User: What surface does this minibinder cover on its target, a bacterial chemotaxis phosphatase CheX-like domain-containing protein?

Target sequence: MKAEVINPFLESARHVIEQVIQVSPSTGNLGVKEIGYLENHIWIQIGMTGQMNGDIVFGIQEQVALQMVSVMMGGYVITEMDEMGQSAISELGNMISGNASTILSNQGVSVDITPPKVMKSDSTSSLIQKKALCIPLRMEGIGELDIQVMIS

Starting binder: RELSRAEFRRNAKRLGDYYRSEFFDRRNSPAARRSAFRFAKLLLIFFLEQEGKPEAEVRRVKRMRPGDARELFELMDEYAAE

Model: It lays two helices across a methionine-rich patch formed by the target's Met72, Met73, Met84 and Met95. Bordering that patch are the target's charged Glu91 and a loop carrying Gly74, Gly75 and Tyr76. All structures and binding effects here are computed, not measured. Each round is compared with the incumbent, the best design so far.

User: What does F46W do in the first round?

Model: F46W is a predicted loss. Phe46, on the binder's second helix, nestles among the target's Met73, Tyr76, Ile78 and Met84. The tryptophan variant has no reliable placement on the target, so one can only infer that its double ring is too bulky.

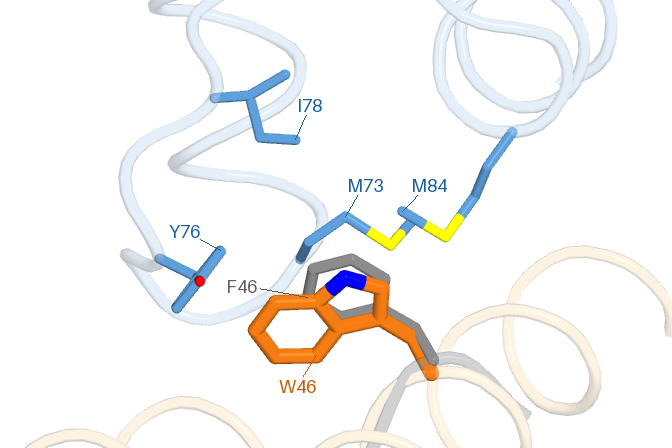
F46W, with the old side chain in gray, the new in orange, and target Met73, Tyr76, Ile78 and Met84 in blue. Throughout, dashed lines are the polar contacts of just the one model drawn; the text goes by what most predictions agree on, which may be fewer bonds.

User: And Q50V?

Model: It is predicted to be harmless, though no improvement, so the incumbent stays. Binder Gln50, a turn further along, rests against target Tyr76 and hydrogen-bonds to it. Valine keeps only the packing, which suggests the bond is dispensable.

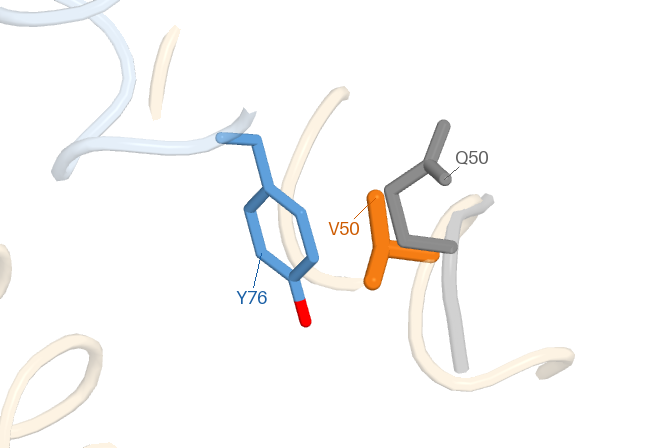
Q50V beside target Tyr76.

User: What about Q50D?

Model: Q50D is predicted to bind worse, and its bound arrangement is uncertain. Aspartate is shorter than glutamine and charged, so it may offer the target's Tyr76 ring a poorer surface than either glutamine or valine.

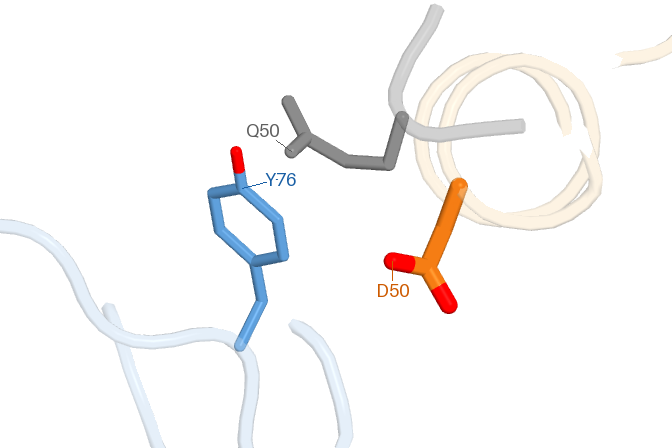
Q50D with target Tyr76.

User: How does F39Y fare?

Model: This mutation is predicted to be harmful. Phe39, on the binder's second helix, sits centrally against target Met72, Ala88, Glu91, Leu92 and Met95. No trustworthy complex emerges with tyrosine, whose hydroxyl may be costly to bury in such largely nonpolar surroundings.

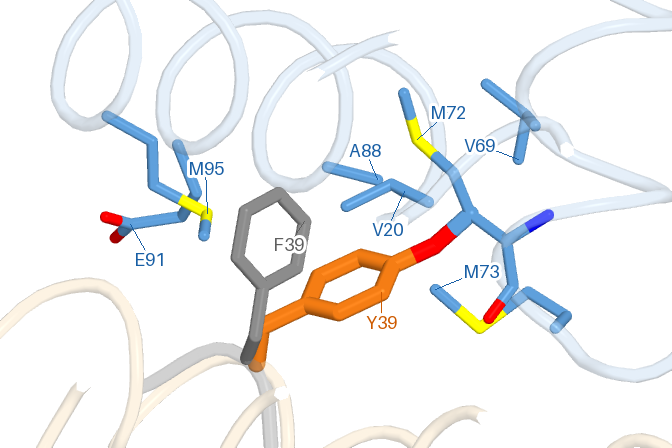
F39Y amid target residues including Met72, Ala88, Glu91 and Met95.

User: And the same swap elsewhere, F46Y?

Model: That is a predicted loss too, and the new contacts are unclear. The hydrophobic niche by target Met73 and Ile78 seems to suit phenylalanine better than a larger ring system or an added hydroxyl.

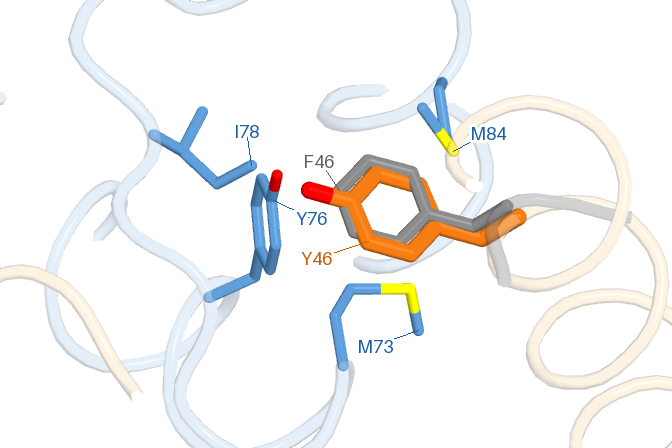
F46Y among target Met73, Tyr76, Ile78 and Met84.

User: What happens with S35M/I45V?

Model: The pair is predicted to bind worse. On the binder's second helix, Ser35 hydrogen-bonds to both the side chain and backbone of target Glu91, while Ile45 has no consistent target contact. Methionine lacks serine's hydroxyl, a plausible cause, but the variant cannot be placed reliably and neither mutation is isolated.

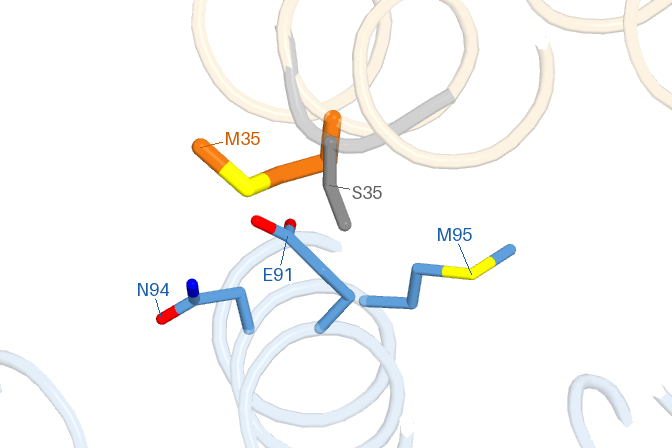
S35M near target Glu91, Asn94 and Met95.

User: And S35W alone?

Model: It brings a predicted loss, with no well-defined binding position. A large ring replaces the small hydroxyl that engaged target Glu91, so this spot probably calls for a compact hydrogen bond donor.

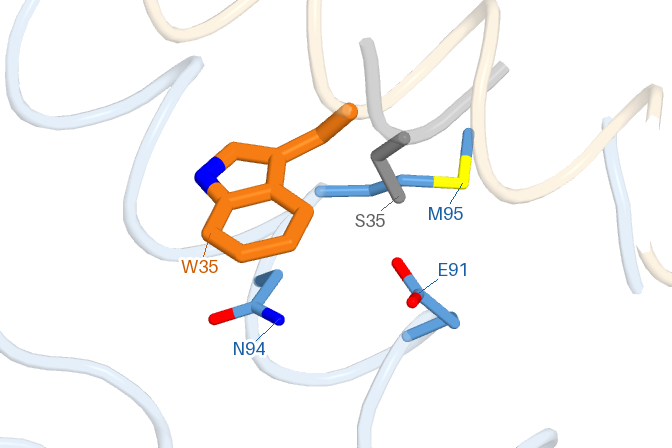
S35W with target Glu91, Asn94 and Met95.

User: What does Q50N do?

Model: Q50N is predicted to be harmful. Asparagine retains the amide on a shorter arm, and whether it reaches target Tyr76 is unresolved. Since it is neutral, charge alone cannot explain the results here. Both it and aspartate may lack the nonpolar surface that glutamine and valine supply.

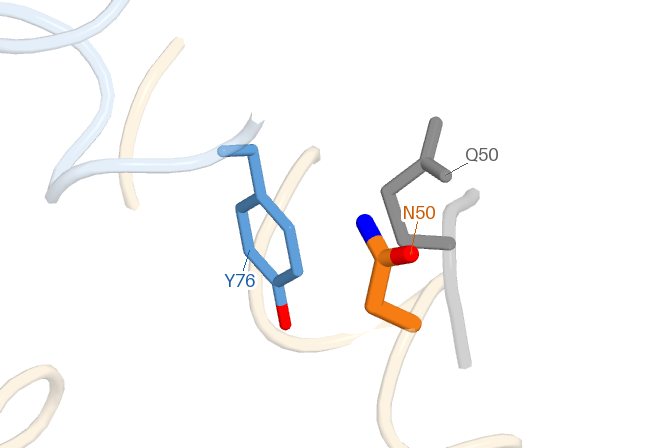
Q50N next to target Tyr76.

User: How about E22D?

Model: The outcome is a predicted loss, so the starting design remains the incumbent. Glu22, on the binder's first helix, only grazes target Met95, and the shorter aspartate yields no dependable complex. The contacts do not explain this result.

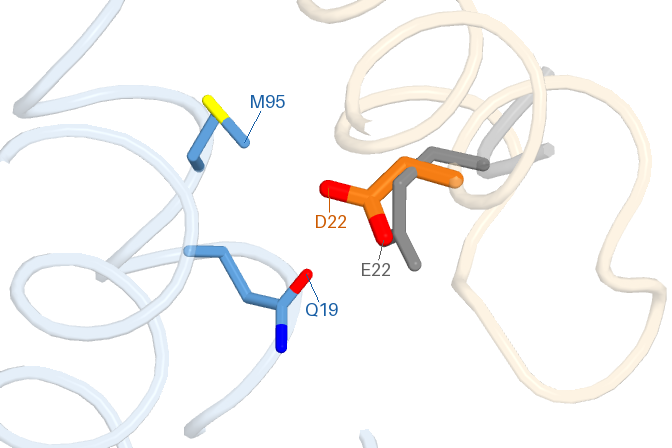
E22D near target Gln19 and Met95.

User: What comes of F47N?

Model: F47N is a large predicted gain and becomes the incumbent. Phe47, on the binder's second helix, had no lasting contact with the target, whereas asparagine hydrogen-bonds to the backbone of target Met73. A small amide appears to satisfy a backbone group that a phenyl ring cannot. Elsewhere, binder Arg38 gains a salt bridge to target Glu91 and binder Glu22 settles against target Met95, although binder Phe8 loses touch with target Gly74.

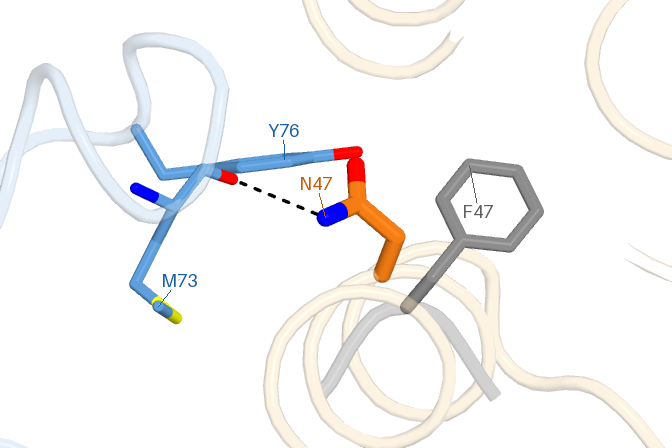
F47N beside target Met73 and Tyr76.

User: And F8H/E51Q?

Model: The pair is predicted to bind better, and both mutations join the incumbent. On the binder's first helix, His8 keeps phenylalanine's packing against target Gly75 and Tyr76 and adds a hydrogen bond to the Gly74 backbone. On the second, Gln51 hydrogen-bonds to target Tyr76, which glutamate merely brushed. Binder Phe39 also reaches target Met73. Both mutations give the target's loop a polar partner, so neither can take sole credit.

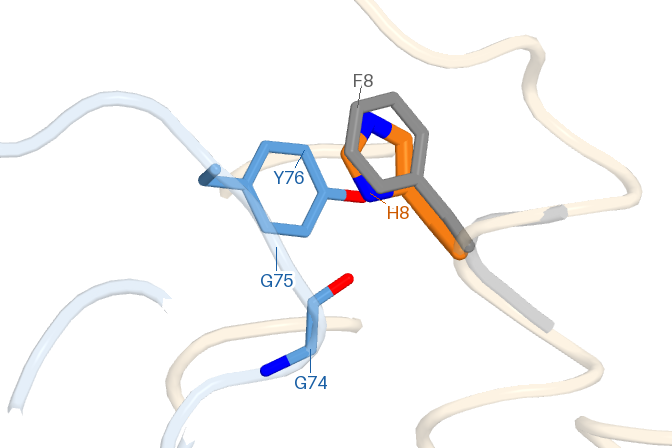
F8H alongside target Gly74, Gly75 and Tyr76.

User: What is the effect of F46Q?

Model: It causes a large predicted loss. Glutamine still touches target Met73 but gives up Tyr76, Ile78 and Met84. Further away, binder Tyr19 loses target Met95, and binder Ser35 loses target Asn94 and the Glu91 backbone. A flexible amide apparently cannot fill this niche as phenylalanine does.

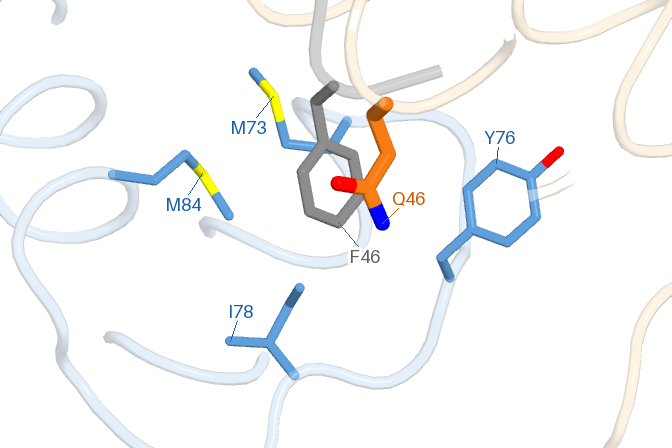
F46Q amid target Met73, Tyr76, Ile78 and Met84.

User: And L43P?

Model: L43P is predicted to bind far worse. Binder Leu43 lies against target Met73, and the proline variant finds no convincing fit. Proline lacks the backbone hydrogen a helix relies on, so it may distort the second helix as well as remove a hydrophobic contact.

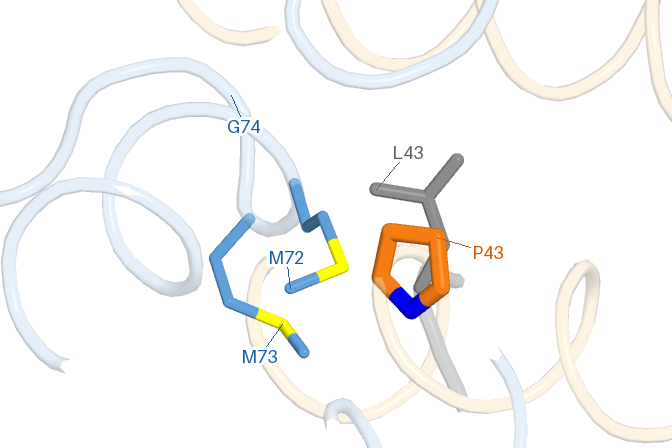
L43P by target Met72, Met73 and Gly74.

User: How does R14E/L42E turn out?

Model: It is predicted to be very harmful. Arg14, on the binder's first helix, hydrogen-bonds to target Gln22 and the Gln19 backbone. Leu42, on the second, covers target Met73, Ser87 and Ala88. Glutamate can neither donate arginine's bonds nor match leucine's oily surface, but the new geometry is uncertain and either mutation could be responsible.

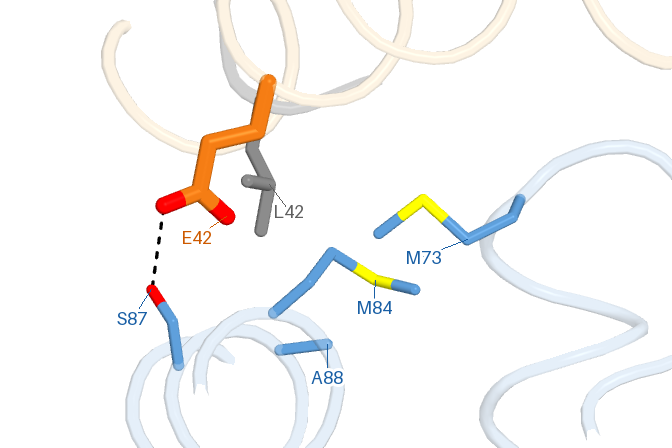
L42E among target Met73, Met84, Ser87 and Ala88.

User: What about Y18K/Y19F?

Model: This round gives a large predicted loss. On the binder's first helix, Tyr18 spans target Gln19, Val20 and Met95, whereas lysine touches only Gln22. Binder Tyr19 meets target Val20 and Met95, and phenylalanine keeps just Val20. Binder Ser35 also loses its bond to the target's Glu91 backbone. Uncovering Met95 may be the cost, though the mutations' shares cannot be separated.

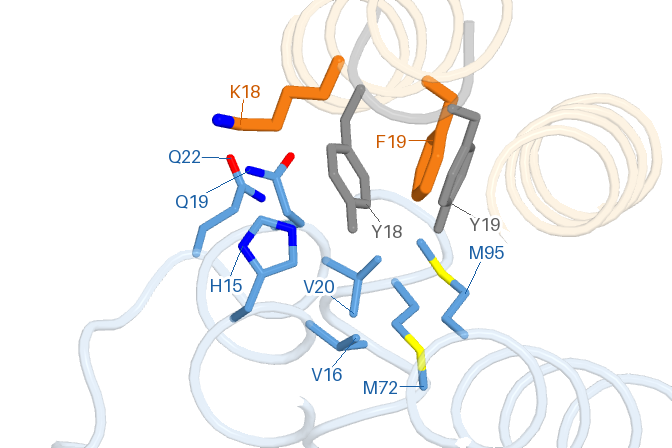
Y18K/Y19F with target residues including Gln19, Val20, Gln22 and Met95.

User: And R38E?

Model: R38E is predicted to bind far worse. Arg38, on the binder's second helix, leans on target Glu91 and forms a salt bridge with it. Glutamate holds no stable contact, and the binder sits differently on the target. Repulsion between like charges is the likely reason.

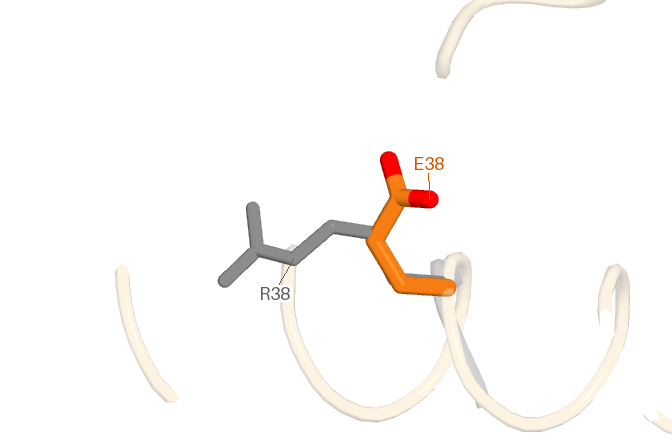
R38E, with the old binder overlaid on the new arrangement and no target residue near enough to draw.

User: What does H8K/N47W do?

Model: Together they are a predicted loss. Binder Lys8 keeps target Tyr76 but drops histidine's contacts with Gly74 and Gly75. Binder Trp47 preserves the bond to the target's Met73 backbone and rests on Tyr76, which also gains a hydrogen bond from binder Tyr79. However, binder Leu15 loses target Val20 and Met72, and binder Phe39 loses target Met73. Contact at the rim may come at the expense of central packing, through either mutation.

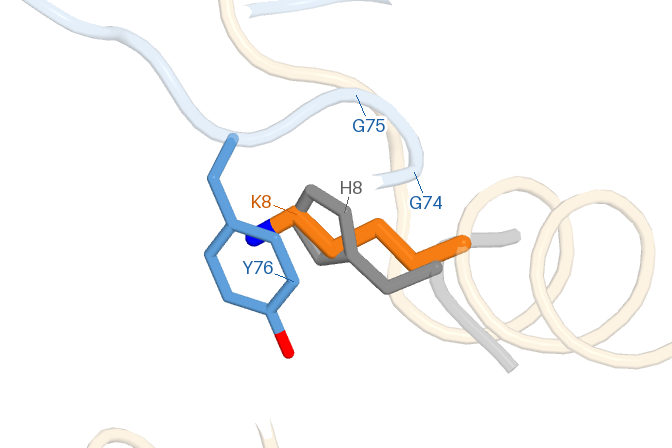
H8K beside target Gly74, Gly75 and Tyr76.

User: How about F39L?

Model: F39L is predicted to be helpful and is carried forward. Leucine retains target Met72, Ala88, Glu91 and Met95 while releasing Met73 and Leu92. Binder Ser29 now touches target Gly98 and bonds to its backbone, and the backbone of binder Ala31 bonds to target Asn94. In exchange, binder Ser35 loses its bond to the target's Glu91 backbone and its packing against Asn94, and binder Leu42 leaves target Met73. A smaller, still nonpolar side chain may let the binder settle closer to Gly98.

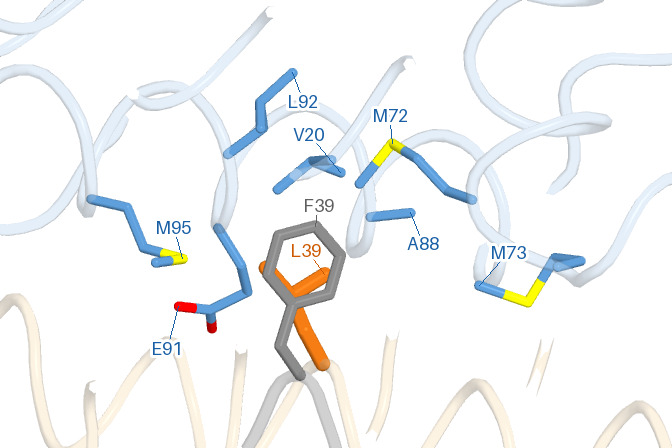
F39L amid target residues including Met72, Met73, Ala88, Glu91, Leu92 and Met95.

User: Which design ranks best overall?

Model: The one carrying F8H/F39L/F47N/E51Q. It is predicted to bind far better than the start, and its interface is modelled with confidence.

Its sequence is: RELSRAEHRRNAKRLGDYYRSEFFDRRNSPAARRSAFRLAKLLLIFNLEQQGKPEAEVRRVKRMRPGDARELFELMDEYAAE

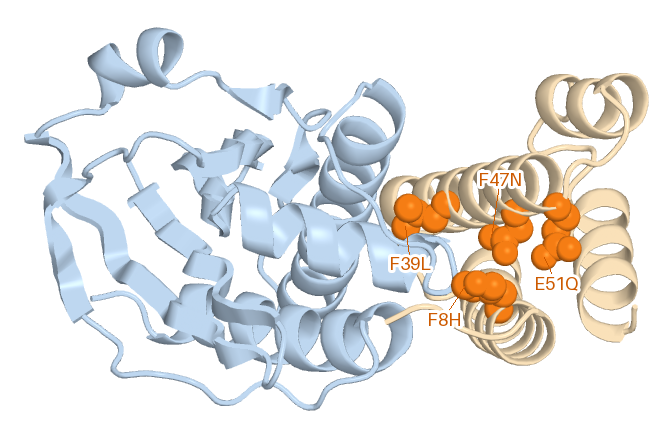
The whole final complex, with the target pale blue, the binder pale orange and the F8H/F39L/F47N/E51Q side chains as orange spheres.

User: So what does this target want from a binder?

Model: The predictions favor well-sized nonpolar side chains over the methionine patch: leucine at binder position 39, Leu43 and Phe46. Binder Leu42, Tyr18 and Tyr19 also look worth keeping, though that evidence comes from paired mutations.

Around the patch, they favor polar partners. The clearest is binder Asn47 for the target's Met73 backbone. Binder His8 and Gln51 are favored as a pair for the target's Gly74 and Tyr76, while a small Ser35 and a positive Arg38 suit target Glu91. Binder position 50 accepts glutamine or valine, and position 22 does better with glutamate than aspartate.

On the binder, the predictions argue against tyrosine at 39, larger or more polar replacements at 46, bulk at 35, short polar side chains at 50, negative charge at 38 and proline at 43.